Engineer: The target is a DUF6894 domain-containing protein from Devosia.

Target sequence: MPKFTFETQRSDEETEPDFVTGEFDTVEHARREANQAFHEMAMDVRPSAELSTVRVTVKDDQGRIVARRVARFEAEDINP

Starting minibinder: NERLRRMIRERLARIEQLAAAIGMRVELEAENRPPSGGEPTPAERAAMLRETIEFLDAVIPVLERMLAEKRAANGEPPN

Predicted starting complex, target first:
Amino acid sequence: MPKFTFETQRSDEETEPDFVTGEFDTVEHARREANQAFHEMAMDVRPSAELSTVRVTVKDDQGRIVARRVARFEAEDINP
Amino acid sequence: NERLRRMIRERLARIEQLAAAIGMRVELEAENRPPSGGEPTPAERAAMLRETIEFLDAVIPVLERMLAEKRAANGEPPN
């Protein structure tokens, strides 16, 4: 069964990245799991931070990136 | 698939609306690559579009929570 590596990071480069492996029948299933992992991490984001980044990267067993999910939440004035 | 692309555009518009209401810039990246690294098949393309929709659907509740928290902090009713 194919293995996929999920690299998850929050906020900055110095945050300890989490590496989780999972076995999924398809790349599509692994990519949907990345969406769920992203959602769980994003729900922890607090609006008080000036910049928050959530990044999930999925790699196959060859080390190739098959999916990436990134969101940057940057507090700023958007008063045109 | 035009239906799937329309669903993506609708969600992006909602996200932009929410971000503006919060006073926040939201930058999103959803990259999908086929395992071969080549051109995706029609089935792979459709699956990638659906997975992008699911990603956007995961973002929207986060923004709705942030907006609700902002309004509560300003003394606005939750309704």

Analyst: All structures and binding effects here are predictions from computer models, not measurements.

Engineer: Does E29T in the binder cost us anything in binding to the target?

Analyst: No cost; predicted binding holds. Glu29, on the binder's strand, forms a salt bridge with target Arg68. Threonine loses that but keeps the backbone hydrogen bond and packing with target Val70, so the charge appears dispensable. The starting design stays the baseline.

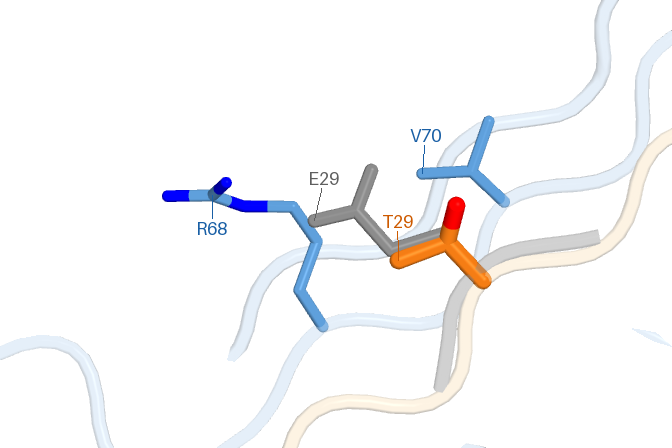
E29T beside target Arg68 and Val70, with the old side chain gray, the new one orange and target residues blue. The close-ups each come from a single predicted structure, whose polar contacts are dashed; only those that persist from model to model count as bonds in the text.

Engineer: If the L28F mutant were made, would it lose grip on the target?

Analyst: Yes, its grip is predicted to loosen, so we keep leucine. Either side chain rests against target Ala71, but binder Glu31 loses its salt bridge to target Arg68. The bulkier ring may disturb how the strand sits.

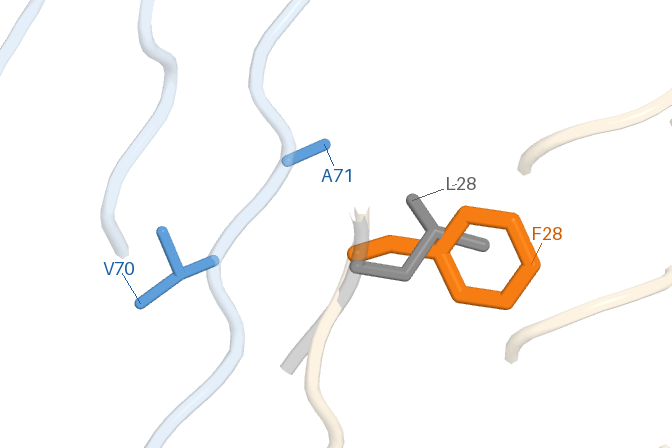
L28F with target Val70 and Ala71.

Engineer: With R25N/S36A, is binding tightened or loosened?

Analyst: Seemingly neither in the model, and the baseline stands. Asn25 gives up arginine's salt bridges to target Glu74 and Glu76 but retains the backbone bond to Glu74. In the binder's loop, Ala36 loses serine's glancing contact with target Arg64.

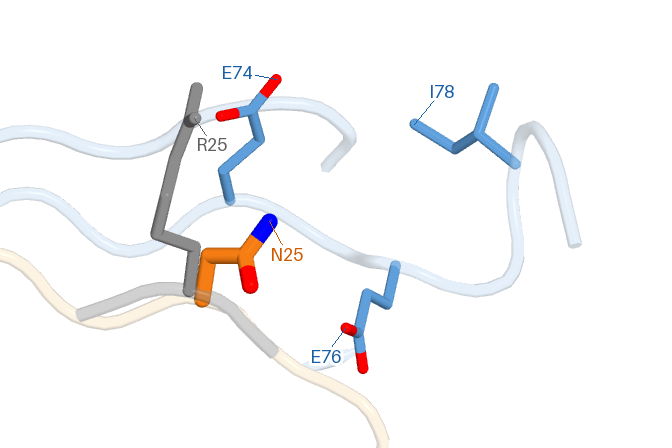
R25N near target Glu74, Glu76 and Ile78.

Engineer: Does A58N cost us any binding?

Analyst: No, computed binding holds. On the binder's second helix, asparagine keeps alanine's contacts with target His39 and adds a hydrogen bond to the backbone of target Asn35, while binder Glu54 loses contact with target Arg32. With no net gain, alanine stays.

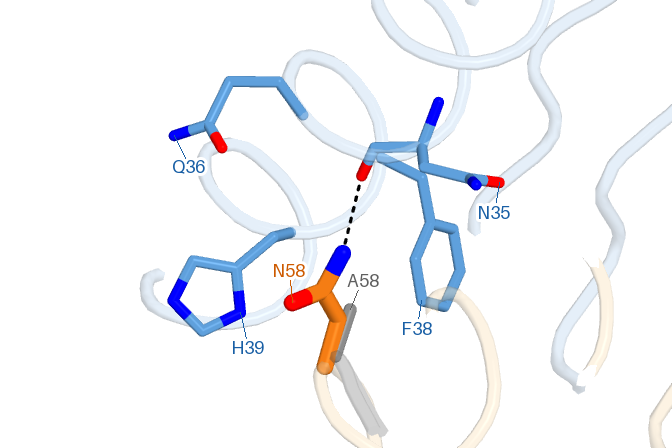
A58N among target Asn35, Phe38 and His39.

Engineer: Would the E51I mutant lose grip?

Analyst: No, its expected grip stays the same, as does the baseline. Isoleucine on the second helix cannot form glutamate's salt bridge to target Arg31, but it still lies against target Glu28 and Arg31, and its backbone still bonds to target Asn35. That may be enough.

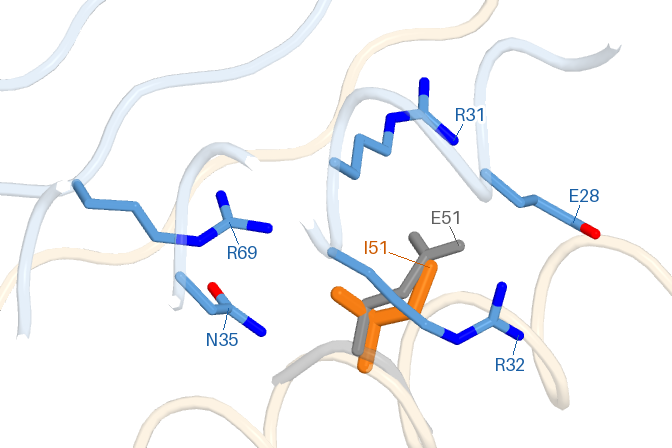
E51I facing target Glu28, Arg31 and Asn35.

Engineer: Does A58L tighten binding or loosen it?

Analyst: Neither, by the prediction. Leucine reaches target Asn35 as well as His39, but the backbone hydrogen bond to His39 goes. This position seems to accept a larger side chain, polar or hydrophobic, without benefiting, so we keep alanine.

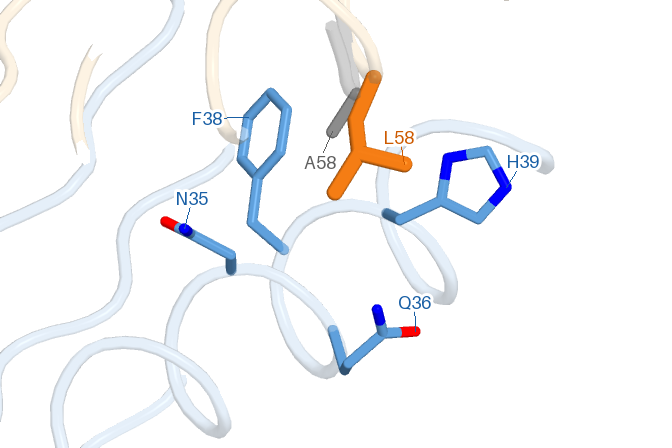
A58L among target Asn35, Phe38 and His39.

Engineer: Is there a binding cost to M48F?

Analyst: No, it gains predicted binding and becomes the baseline. Met48 on the second helix leans on target Arg31, whereas phenylalanine has no consistent target contact. Binder Glu51 switches its salt bridge from target Arg31 to Arg69, and binder Pro35 leaves target Val27. The benefit may be indirect; these contacts don't clearly explain it.

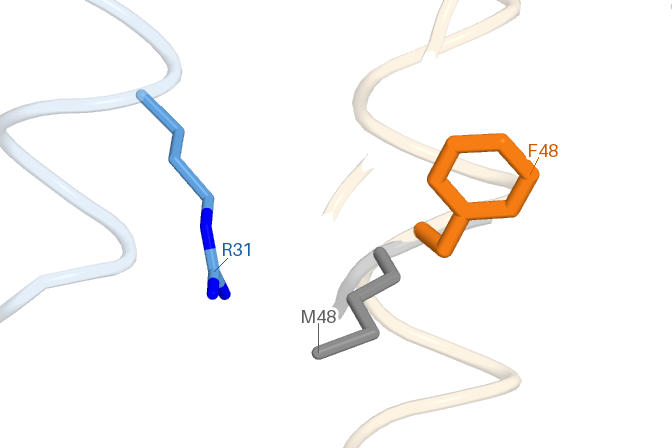
M48F next to target Arg31.

Engineer: If V26L/P61D were added, would the binder lose grip?

Analyst: No, its modelled grip tightens, and both substitutions join the baseline. Leu26 on the strand meets target Phe73, as valine does. Asp61 keeps proline's contact with target His39 and adds a hydrogen bond to it; removing a proline may also steady the helix. Among other shifts, binder Phe48 now touches target Arg31, while binder Glu51 loses its bridge to target Arg69. Neither substitution can be credited alone.

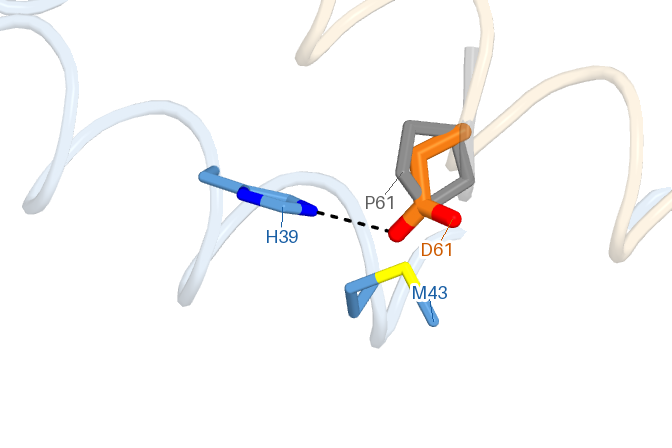
P61D with target His39 and Met43.

Engineer: With N1S, is binding tightened or loosened?

Analyst: Tightened, by the look of the prediction, so Ser1 is carried forward. Neither asparagine nor serine at the binder's N-terminus makes lasting contact with the target, so the contacts leave this gain unexplained.

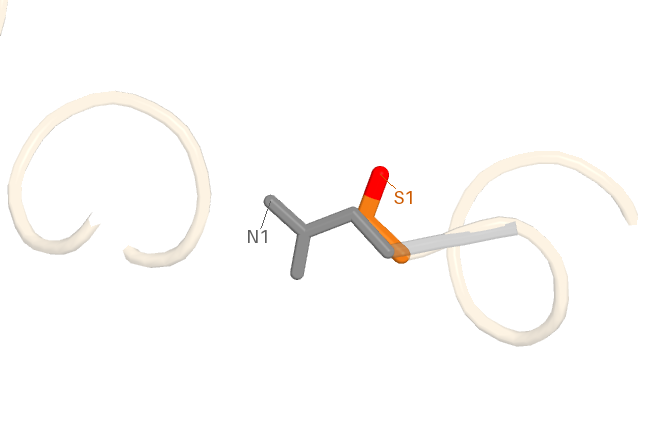
N1S, with no target residue close enough to be drawn.

Engineer: Does F48Y/F55Y cost us anything?

Analyst: No cost; predicted binding holds. Both helix rings keep their partners: target Arg31 for position 48, and target Phe38 and Arg69 for position 55. Tyr55 adds a hydrogen bond to the backbone of target Val70, while binder Arg33 loses one to target Arg31. The hydroxyls seem to bring no net advantage, and the phenylalanines stay.

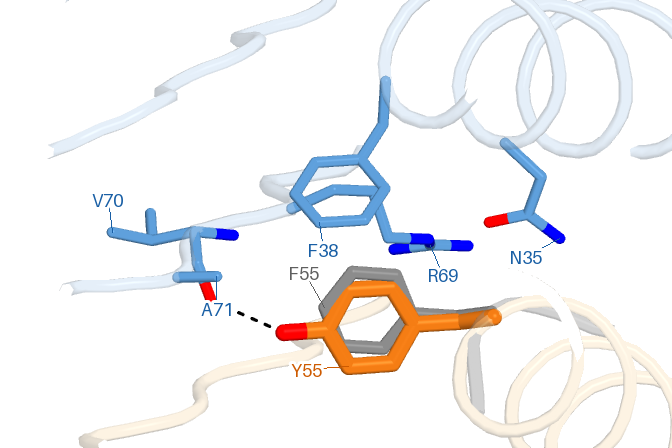
F55Y beside target Phe38, Arg69 and Val70.

Engineer: Would the F55T mutant lose grip?

Analyst: Yes, its grip is expected to loosen, so it is set aside. Threonine hydrogen-bonds to target Asn35 and still touches Phe38, but no longer lies against Arg69. Binder Phe48 and Glu51 also lose interactions with target Arg31. Since tyrosine is tolerated here, the site probably favors a broad aromatic surface that a small polar group cannot replace.

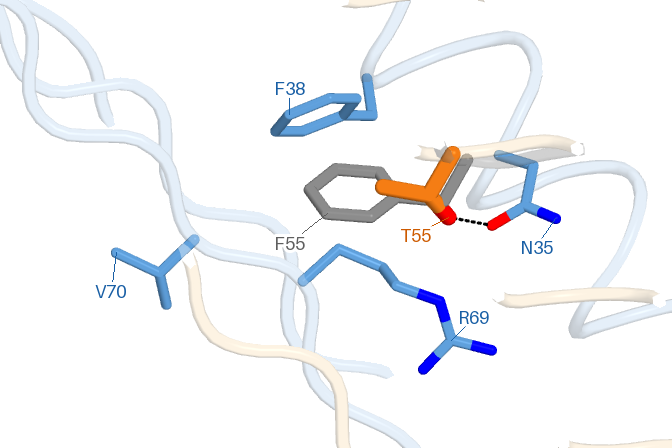
F55T beside target Asn35, Phe38 and Arg69.

Engineer: Is binding tighter or looser with M24H/F55M?

Analyst: Far looser in the prediction, and the baseline stands. There, binder Met24 nestles against target Pro47 and Phe73, and binder Phe55 against target Phe38 and Arg69. The mutant cannot be placed reliably on the target, so its contacts are unknown. Disturbing two hydrophobic anchors at once may be responsible, but their effects can't be separated.

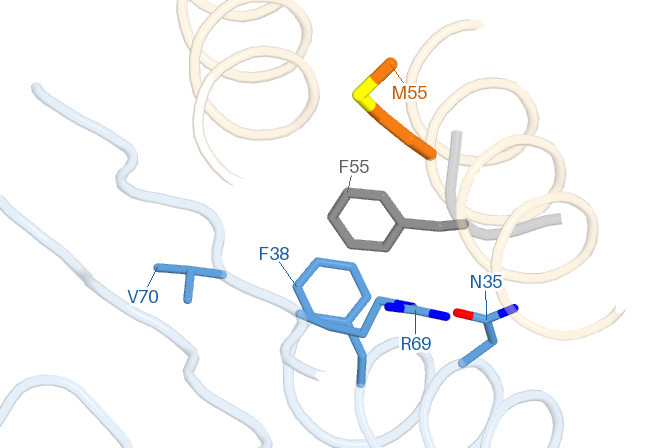
F55M, with the mutant laid onto the baseline's pose, near target Phe38 and Arg69.

Engineer: Do we give up any binding with E31Y/E69L?

Analyst: No, computed binding improves, making this the baseline. On the strand, Tyr31 trades glutamate's salt bridge with target Arg68 for packing against target Ile65, Ala67 and Arg68, keeping its backbone bonds. On the helix, Leu69 loses glutamate's bridge to target Arg46 and its contact with Pro47. Covering a hydrophobic patch with the ring plausibly outweighs the lost charge pairs, though neither substitution is tested alone.

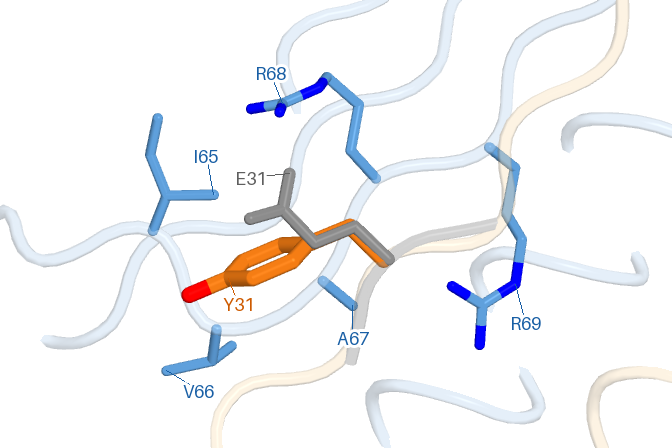
E31Y alongside target Ile65, Ala67 and Arg68.

Engineer: If L26V/E29I were made, would it lose grip?

Analyst: No, its predicted grip is about the same, so neither is adopted. Valine, like leucine, reaches target Phe73, although binder Met24 loses contact with that ring. Ile29 behaves like the earlier threonine, dropping the bridge to target Arg68 while preserving the backbone bond and packing with target Val70.

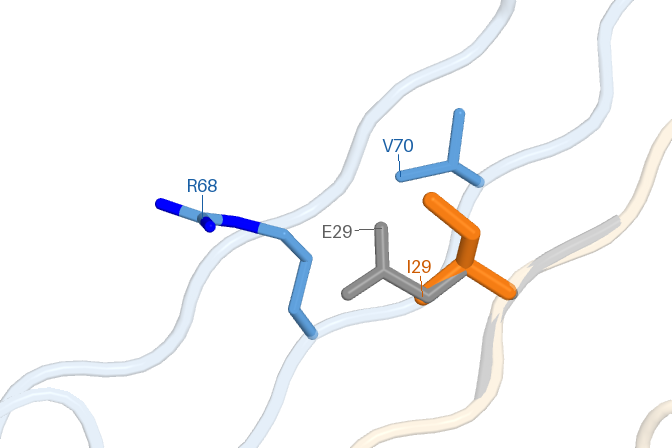
E29I with target Arg68 and Val70.

Engineer: With R25Q, is binding tightened or loosened?

Analyst: Seemingly neither, as modelled, and arginine stays. Glutamine loses the salt bridge to target Glu74, keeps the backbone bond to it, and gains a hydrogen bond to target Glu76. As with asparagine, strand pairing appears to matter more here than charge.

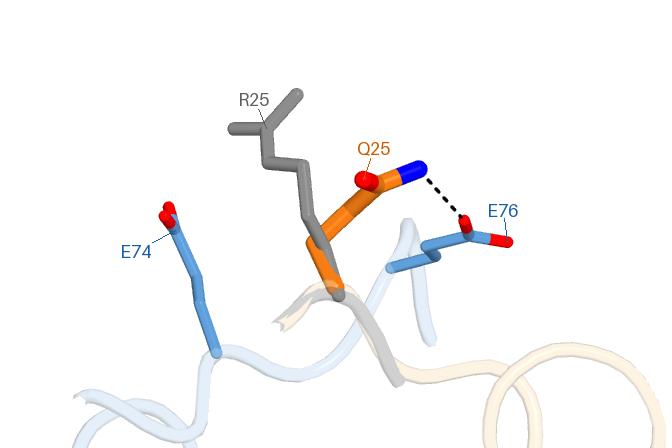
R25Q near target Glu74 and Glu76.

Engineer: Does A30M/L63R cost us binding?

Analyst: Yes, predicted binding drops, so the baseline is kept. Strand residue Ala30 only grazes target Arg68 and Arg69, while methionine presses against Arg69. On the helix, Arg63 still touches target Phe73, but puts a charge where leucine offers a hydrophobic surface. Binder Pro35, Phe48 and Glu51 also lose packing contacts. Crowding at 30, charge at 63, or both could be the cause.

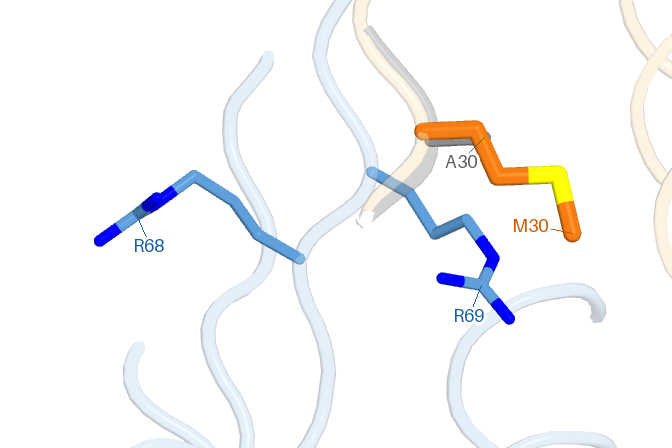
A30M next to target Arg68 and Arg69.

Engineer: Would the M24E/A30I mutant lose grip?

Analyst: Yes, its computed grip loosens, and it is not kept. Glu24 hydrogen-bonds to the backbone of target Glu74 but forfeits methionine's packing with Pro47, Phe73 and Glu74. Ile30 gains contact with target Arg69. Lost hydrophobic contact is a plausible reason, though both mutants that enlarge Ala30 fare worse, so that may contribute too.

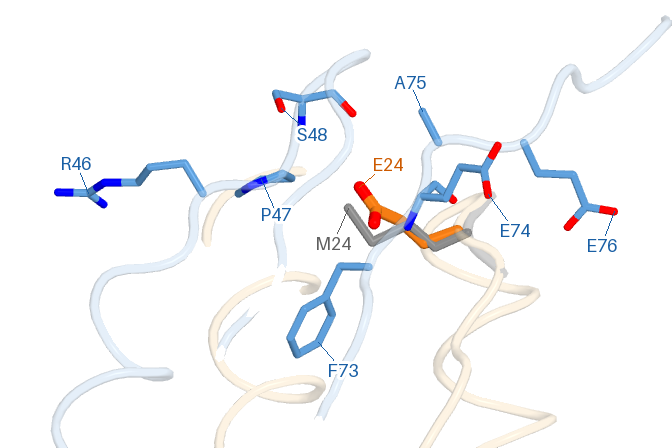
M24E among target Pro47, Phe73 and Glu74.

Engineer: Does R65M tighten or loosen binding?

Analyst: Neither, by the look of the model, so arginine remains. Both side chains lie against target Met43 from the second helix, which suggests that this contact relies on arginine's hydrocarbon stem more than its charged tip.

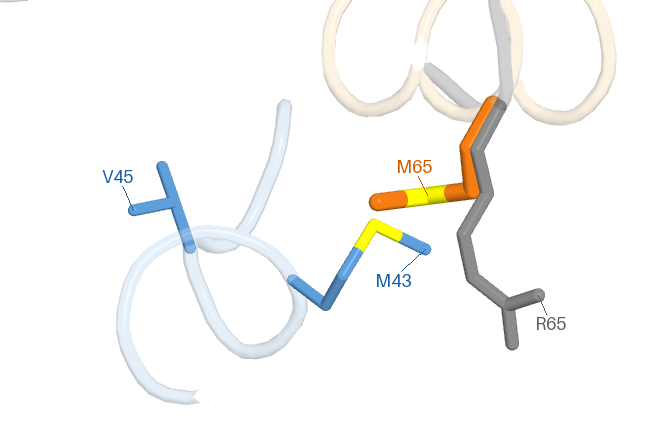
R65M with target Met43 and Val45.

Engineer: Which design is best overall?

Analyst: The one carrying N1S/V26L/E31Y/M48F/P61D/E69L. It is predicted to bind far better than the start, with a confidently modelled interface.

Its sequence: SERLRRMIRERLARIEQLAAAIGMRLELEAYNRPPSGGEPTPAERAAFLRETIEFLDAVIDVLERMLALKRAANGEPPN

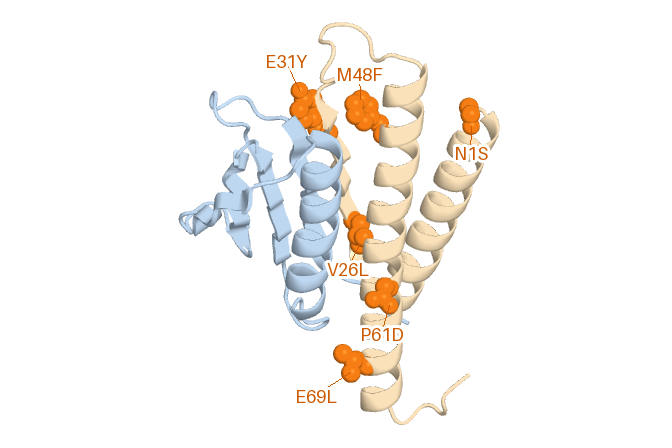
The whole final complex, with the target pale blue, the binder pale orange and side chains that differ from the start as orange spheres.

Engineer: What does this target want from a binder?

Analyst: The predictions favor a strand whose backbone pairs along target Val66 to Glu76, beside a helix covering target Phe38, His39 and Met43. They favor hydrophobic side chains at binder positions 24, 26 and 63 around target Phe73, leucine at 28, and an aromatic ring at 55 against target Phe38 and Arg69. Tyrosine at 31, over target Ile65 and Ala67, and aspartate at 61, bonding to target His39, each belong to a favorable pair of substitutions. Binder Phe48 and Ser1 each help, for unclear reasons.

Salt bridges from binder positions 25, 29 and 51 look replaceable, and an extra hydrogen bond does not reliably help. The predictions argue against phenylalanine at 28 and a small polar residue at 55. Less certainly, because the evidence comes from paired substitutions, they also disfavor polar or charged residues at 24, bulk at 30 and a positive charge at 63.